# Nanobody swaps against a Cafeteria roenbergensis fibronectin type-III domain-containing protein

The target is a fibronectin type-III domain-containing protein from Cafeteria roenbergensis.

Target sequence: MAAASADGAAPPKPDPPLPQNPQEESIDLEWAAVAGATGYIVLVRLFPEPFESAKEHFVLGDACKTTVSPLRPTSTYGFRLVAVRGTARSEPSEECMMDTQAADCTPKERKCAVM

Starting nanobody, numbered sequentially along the chain: QVQLVESGGGLVQAGGSLKVSCAASGRGFSTLTMAWFRQAPGKEREFVSGINYLGSTKYADSVKGRFTISRDNTKNTVSLQMDSLKPEDTAVYYCAALYGLRGGSYREEYFSYWGQGTQVTVSS

This is the structural model for those sequences.
């Protein structure tokens, strides 16, 4: 985490993002714009892995929405939102959770896997 | 961080009605999935009813048709209207919350935030 400057103080801790539109291998997220933010990062973990091992998903520009992919089907993911101002990062939001959908088990596709 | 406070518990005669409410404080109420659990003396805590942030509801079989869960995002509250109460509904009722959704399951270990509970007693 980069240190905040006097004019580049870290943005406030965001509200949790709102997960939507779960697919087999992706989940959409949206959130309210955070005051002072110039960008966002989503921390992504596969439950039950701890958040310390979460991957960073960088959001394009200053958008307040993203699609997180690729994800595993039939799996539970946790997300926390981080707001960014220059090099300064907010505290992560509280975690929100969402499941991906089950894999499509058609005869020509072998995506029907659980671990 | 979310704080949950239940209210509306009390003593009621069998066949009567009672409404319990849960006030949530903190940010992002509209993103919360809310649930009611209950624990009778000597029993494990069990799921009663839930309402996710999209408004979809779920009920334990033992309360279907008698209990109605609702939410008010302008007041940051969730309520459980309990009709046709039976002595076996006697329990401490707990409000619980989670940001987001976890499948169709309302397992208590999924919920991050809990109230202190409110006692509901149904006399014969």
């Amino acid at each position: 985490m980069a240190a905040a400057s006097a004019d580049g103080a870290a943005p406030p801790k965001p509200d949790p993002p709102l997960p939507q539109n779960p697919q087999e291998e992706s989940i959409d997220l949206e959130w309210a714009a955070v005051a002072g933010a110039t960008g966002y990062i989503v921390l992504v973990r596969l439950f039950p892995e701890p958040f310390e091992s979460a991957k960073e998903h960088f959001v394009l520009g200053d958008a307040c929405k993203t699609t997180v992919s690729p994800l595993r089907p039939t799996s539970t993911y946790g997300f926390r939102l981080v707001a960014v101002r220059g090099t300064a990062r907010s505290e992560p939001s509280e975690e929100c959770m969402m499941d991906t959908q089950a894999a499509d088990c058609t005869p020509k596709e072998r995506k029907c896997a659980v671990m | 961080q979310v704080q949950l406070v239940e209210s509306g518990g009390g003593l009621v005669q069998a066949g009567g009605s009672l409404k319990v409410s849960c006030a949530a404080s903190g940010r992002g109420f509209s993103t919360l999935t809310m649930a009611w659990f209950r624990q009778a003396p000597g029993k494990e805590r069990e799921f009663v009813s839930g309402i996710n942030y999209l408004g979809s509801t779920k009920y334990a079989d033992s309360v279907k048709g008698r209990f109605t869960i609702s939410r008010d995002n302008t007041k940051n509250t969730v309520s459980l209207q309990m009709d046709s109460l039976k002595p076996e509904d006697t329990a401490v009722y707990y409000c619980a919350a989670l940001y987001g959704l976890r499948g169709g399951s309302y397992r208590e270990e999924y919920f991050s935030y809990w109230g202190q509970g409110t006692q509901v007693t149904v006399s014969s």

Every structure and outcome here is a prediction, and none comes from a binding measurement.

## Variant 1: T31I/R102T

T31I/R102T comes out ahead of the starting design in the prediction and becomes the parent. In CDR1, I31 keeps threonine's contact with target L18 and may suit that hydrophobic neighbor better. In CDR3, T102 gives up arginine's contacts with target T76 and M97 and only grazes target D99, while binder L101 gains contact with target M98. Either swap could be responsible.

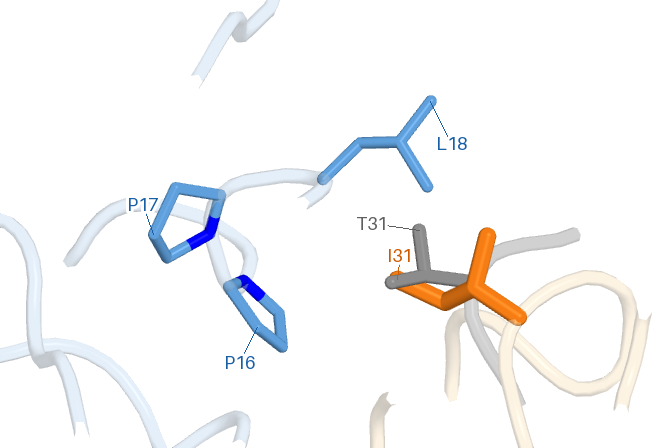
T31I beside target P16, P17 and L18, with the old side chain gray, the new one orange and target residues blue. Each close-up shows one of several predicted models, with close polar atoms joined by dashes; the discussion ignores those that don't recur across predictions.

## Variant 2: T102R/Y110F/Y113F

Computed binding drops sharply with T102R/Y110F/Y113F, and the nanobody cannot be placed reliably. In the parent, CDR3 residues Y110 and Y113 hydrogen-bond to target T76 and E94, respectively. Removing both hydroxyls is a plausible cause, though the restored arginine may contribute.

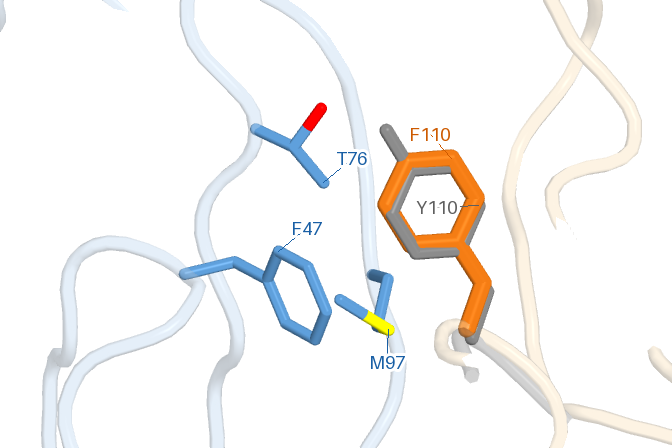
Y110F with target F47, T76 and M97.

## Variant 3: L101K/Y110F

L101K/Y110F falls behind the parent in the prediction. K101 keeps the backbone hydrogen bond to target M97 and adds a salt bridge to target D99, but F110 loses the bond to target T76. Binder G103 also loses its bond to target D99, and binder R27 its packing against target D15. These losses may outweigh the new charge pair.

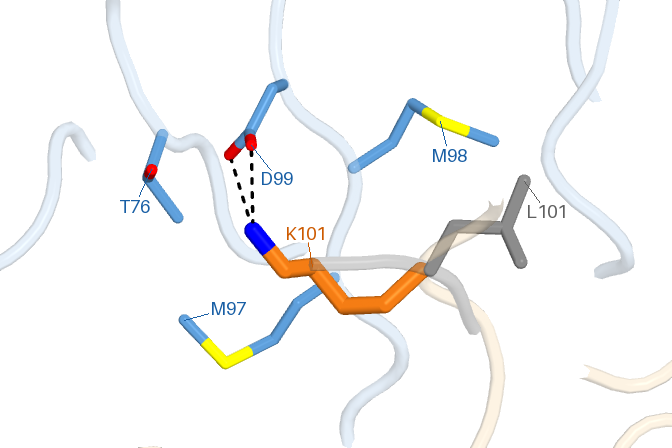
L101K near target T76, M97, M98 and D99.

## Variant 4: Y53I/G100P

The prediction puts Y53I/G100P far behind, without a dependable complex. Isoleucine cannot reproduce the hydrogen bond from Y53, in CDR2, to the backbone of target P19. Proline may also distort CDR3 between binder Y99 and L101, which both pair with the backbone of target M97.

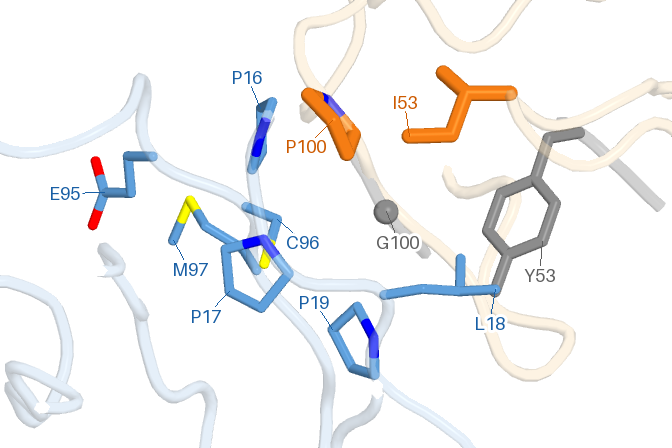
G100P and Y53I with target P16 to P19 and E95 to M97.

## Variant 5: I31L/L101G/Y106F

With I31L/L101G/Y106F, computed binding goes down. L31 still meets target L18, and binder position 106 has no lasting contact before or after. G101 keeps the backbone bond to target M97 but has no side chain to rest against target M98, a possible source of the decline.

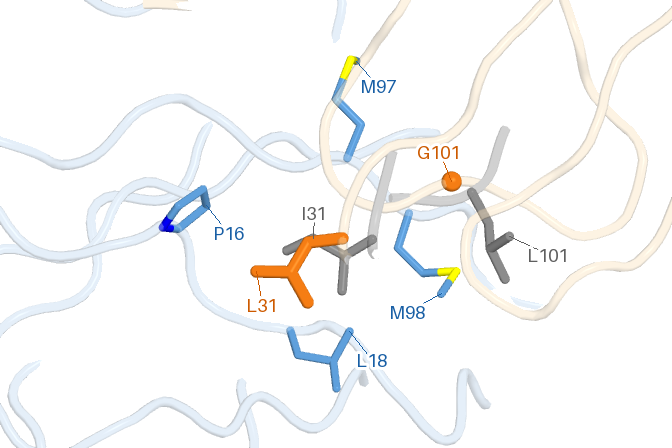
L101G and I31L with target P16, L18, M97 and M98.

## Variant 6: R27A/G103E

R27A/G103E lands far behind in the prediction, and its placement is uncertain. Alanine removes the CDR1 salt bridge to target D15. Glutamate adds negative charge where the backbone of binder G103 bonds to target D99, so both swaps seem poorly suited to this acidic surface.

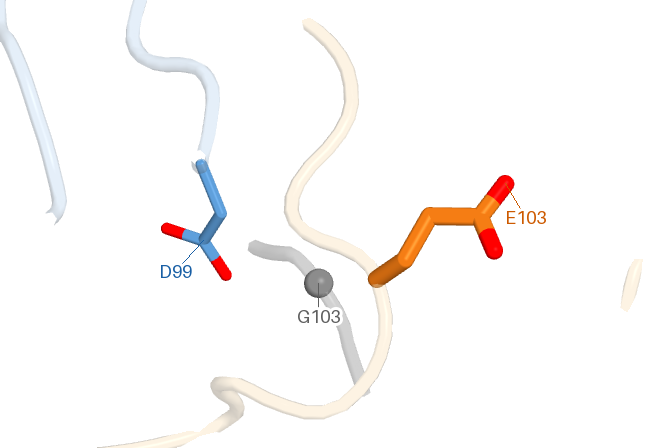
G103E beside target D99.

## Variant 7: Y53W/L101Y

Computed binding falls for Y53W/L101Y. W53 still lies against target L18 but loses the hydrogen bond to target P19. Y101 gains a hydrogen bond to target D99 while binder G103 loses its own, so the larger rings appear to cost more than they add.

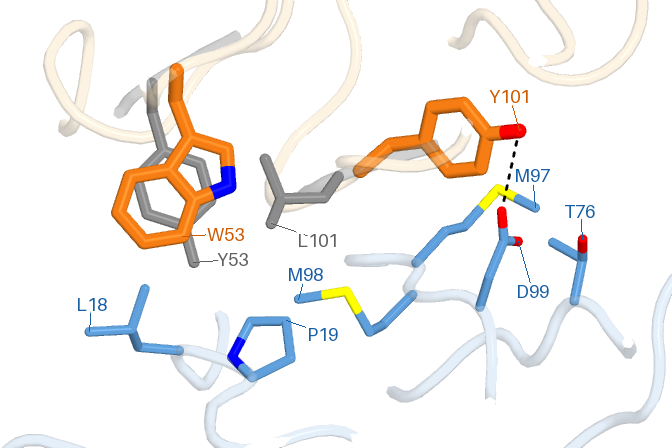
L101Y and Y53W among target L18, P19, T76 and M97 to D99.

## Variant 8: I31N/T102R

I31N/T102R trails the parent in the prediction. N31 still touches target L18, though a polar amide probably suits it less well. R102 only brushes target M98 and D99, forming no salt bridge, and binder G103 loses its bond to target D99.

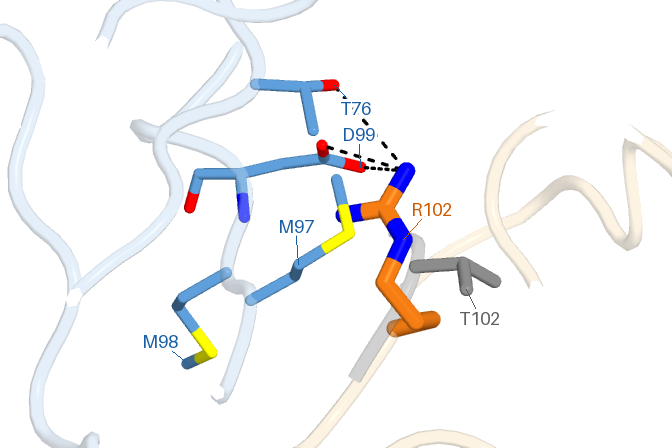
T102R near target T76, M97, M98 and D99.

## Variant 9: Y99F/Y110A

Y99F/Y110A sends computed binding steeply down and leaves no trustworthy pose. Alanine removes the ring that lies against target F47, T76 and M97. F99 keeps the ring that meets target P16, E94 and C96 in the parent, so it looks the milder swap, but neither is tested alone.

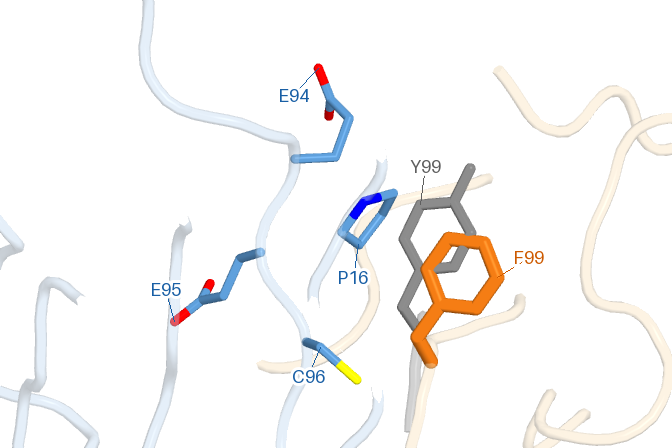
Y99F with target P16, E94, E95 and C96.

## Variant 10: I31V/G103N

In the prediction, I31V/G103N comes out behind. The smaller V31 still reaches target L18. N103 touches target D99 but lacks glycine's backbone hydrogen bond to it, perhaps because a side chain shifts the loop.

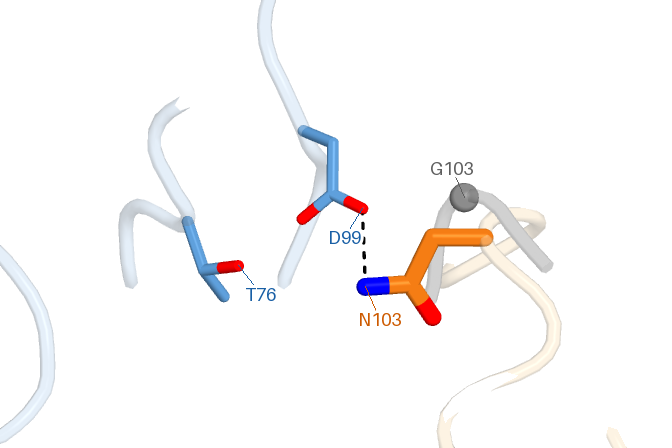
G103N beside target T76 and D99.

## Variant 11: Y99R/L101V/G104Q

A large fall in computed binding follows Y99R/L101V/G104Q, and the complex is unresolved. Flexible, charged arginine may fit poorly where the ring of binder Y99 meets target P16, E94 and C96. Valine shortens the side chain beside target M98, while binder G104 has no stable contact to lose.

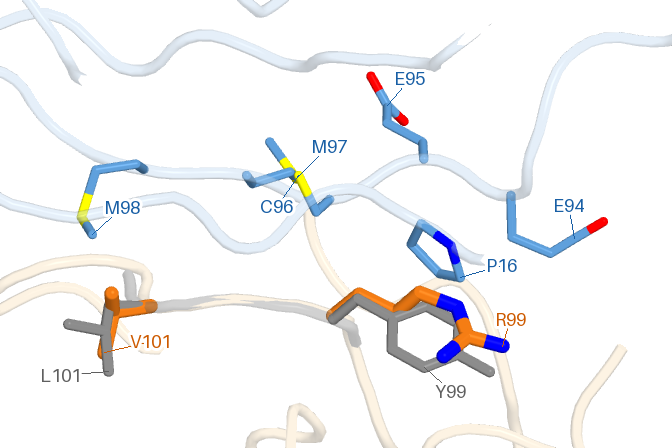
Y99R and L101V laid onto the parent's pose, with target P16 and E94 to M98.

## Variant 12: I31R/L101K/S112K

I31R/L101K/S112K comes out far ahead in the prediction and is the new parent. R31 keeps contact with target L18 and adds a hydrogen bond to the backbone of target P16. K101 lies along target M97, keeps its backbone bond there and forms a salt bridge with target D99, which loses its bond to binder G103. K112 has no persistent contact in this model.

Added positive charge plausibly suits the acidic site. However, L101K also appears in variant 3, which falls behind, so its salt bridge does not guarantee a gain.

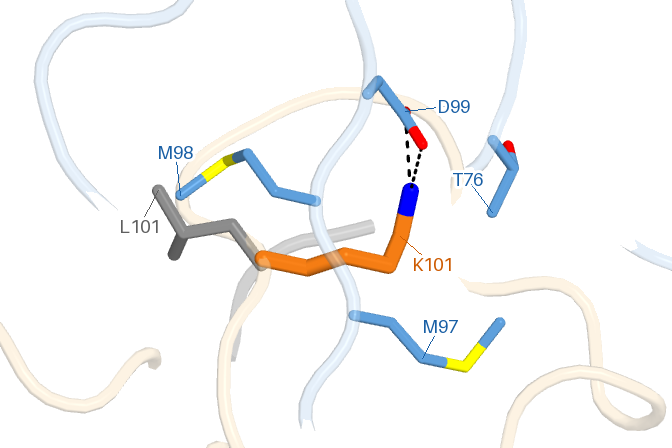
L101K with target T76, M97, M98 and D99.

## Variant 13: G28T/R31M

Computed binding goes up with G28T/R31M, and both swaps carry forward into the parent. T28 touches target D15, where glycine has no regular contact. M31 trades arginine's hydrogen bond for packing against target P16 and still meets target L18. A closer CDR1 fit may explain the gain.

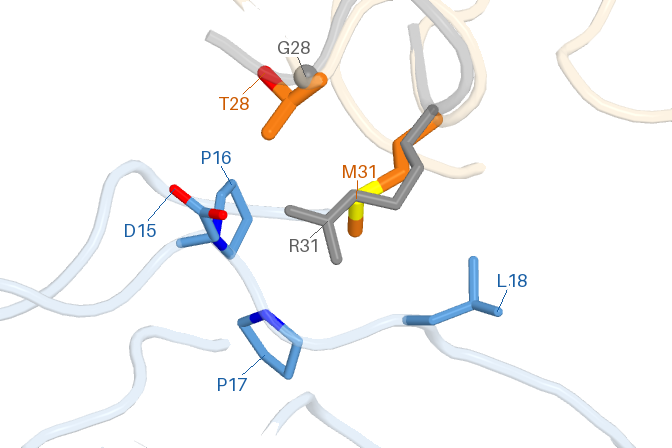
R31M and G28T along target D15, P16, P17 and L18.

## Variant 14: Y53V/Y113F

Y53V/Y113F lowers computed binding. V53 loses tyrosine's contacts with target L18, P19 and M98, and binder M31 also parts from target L18. F113 touches target E94 but cannot hydrogen-bond to it. Binder Y110 recovers a bond to target T76 that the current parent lacks, apparently too little to compensate.

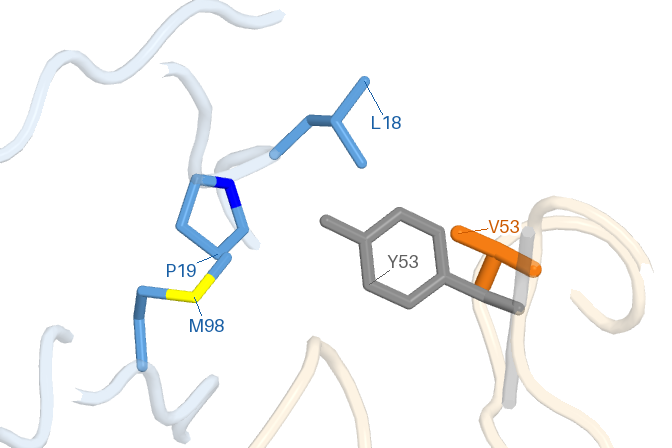
Y53V near target L18, P19 and M98.

## Variant 15: Y53F/G100R

Y53F/G100R ends up far behind in the prediction. R100 reaches target L18, P19 and C96, but F53 loses its hold on the target, suggesting that arginine crowds the ring out or that the missing hydroxyl matters. Binder K112 also comes near target R80, a possible repulsion.

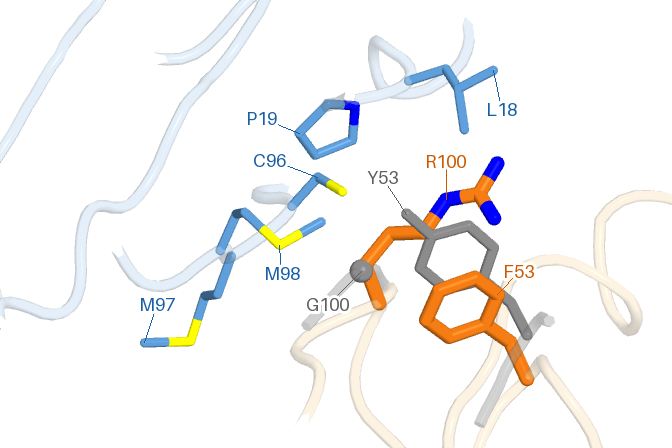
G100R and Y53F among target L18, P19, C96, M97 and M98.

## Variant 16: Y99R/G100D

With Y99R/G100D, computed binding drops heavily and no reliable structure emerges. The swaps remove the ring beside target P16, E94 and C96 and put a charge close to target P19 and M97. Either could disturb the neighboring backbone pairing, but there are no modelled contacts to confirm this.

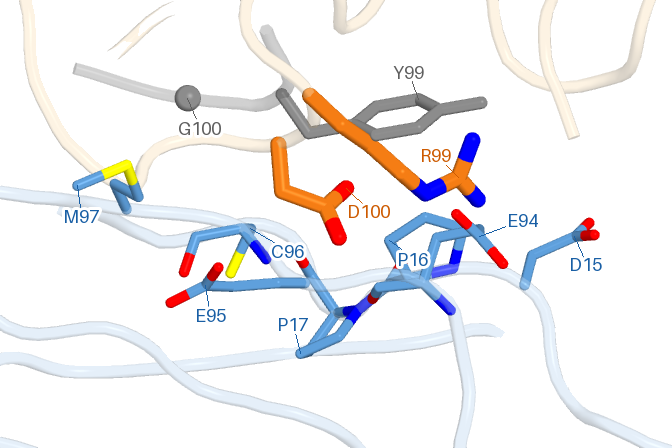
Y99R and G100D laid onto the parent's pose, with target D15 to P17 and E94 to M97.

## Variant 17: R27P/Y110F/Y113H

The prediction places R27P/Y110F/Y113H behind the parent. P27 touches target D15 without a salt bridge, and binder T28 loses its contact there. F110 stays against target F47 and M97 and adds target T76, while H113 only skims target E94. The lost salt bridge and hydrogen bond are the likeliest costs.

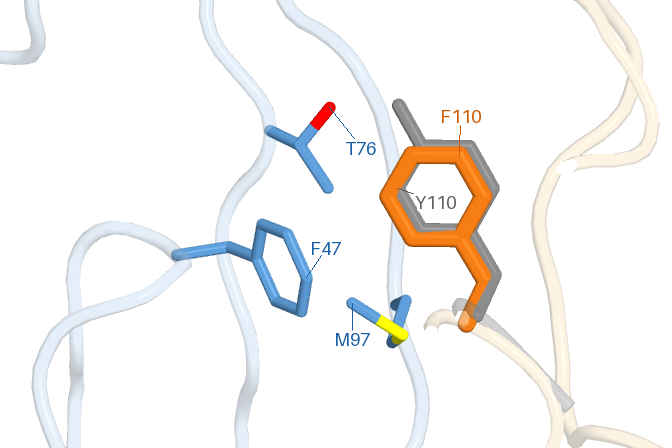
Y110F beside target F47, T76 and M97.

## The final design

The best design is variant 13, which carries G28T/T31M/L101K/R102T/S112K relative to the start. It comes out far ahead of the starting nanobody in the prediction, with a confidently modelled interface. In this model, binder K112 forms a salt bridge with target E94, and binder E109 rests against target F47.

Final sequence: QVQLVESGGGLVQAGGSLKVSCAASGRTFSMLTMAWFRQAPGKEREFVSGINYLGSTKYADSVKGRFTISRDNTKNTVSLQMDSLKPEDTAVYYCAALYGKTGGSYREEYFKYWGQGTQVTVSS

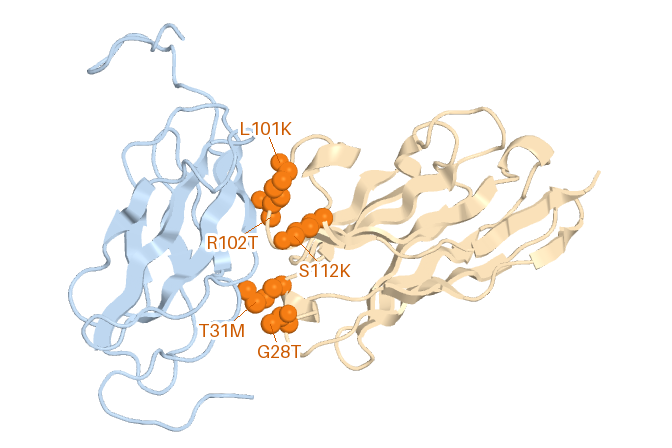
The whole final complex, with the target pale blue, the binder pale orange and side chains that differ from the start as orange spheres.

## What this target wants from a binder

The predictions favor a CDR3 that pairs its backbone with target M97 through binder positions 99 and 101. Tyrosines surround this pairing: binder Y99 lies against target P16, E94 and C96, and binder Y110 against target F47 and M97, while binder Y53 and Y113 hydrogen-bond to target P19 and E94, respectively.

They also favor positive side chains facing the acidic residues, with binder R27, K101 and K112 meeting target D15, D99 and E94 in that order. Binder position 31 does best with a long side chain that reaches target P16 and L18, and the best design has small threonines at 28 and 102.

The predictions disfavor replacing those four tyrosines, removing the charge of binder R27, or adding side chains at binder G100 and G103. Every variant combines swaps, so these preferences are inferred from patterns across variants and are not established for any single position.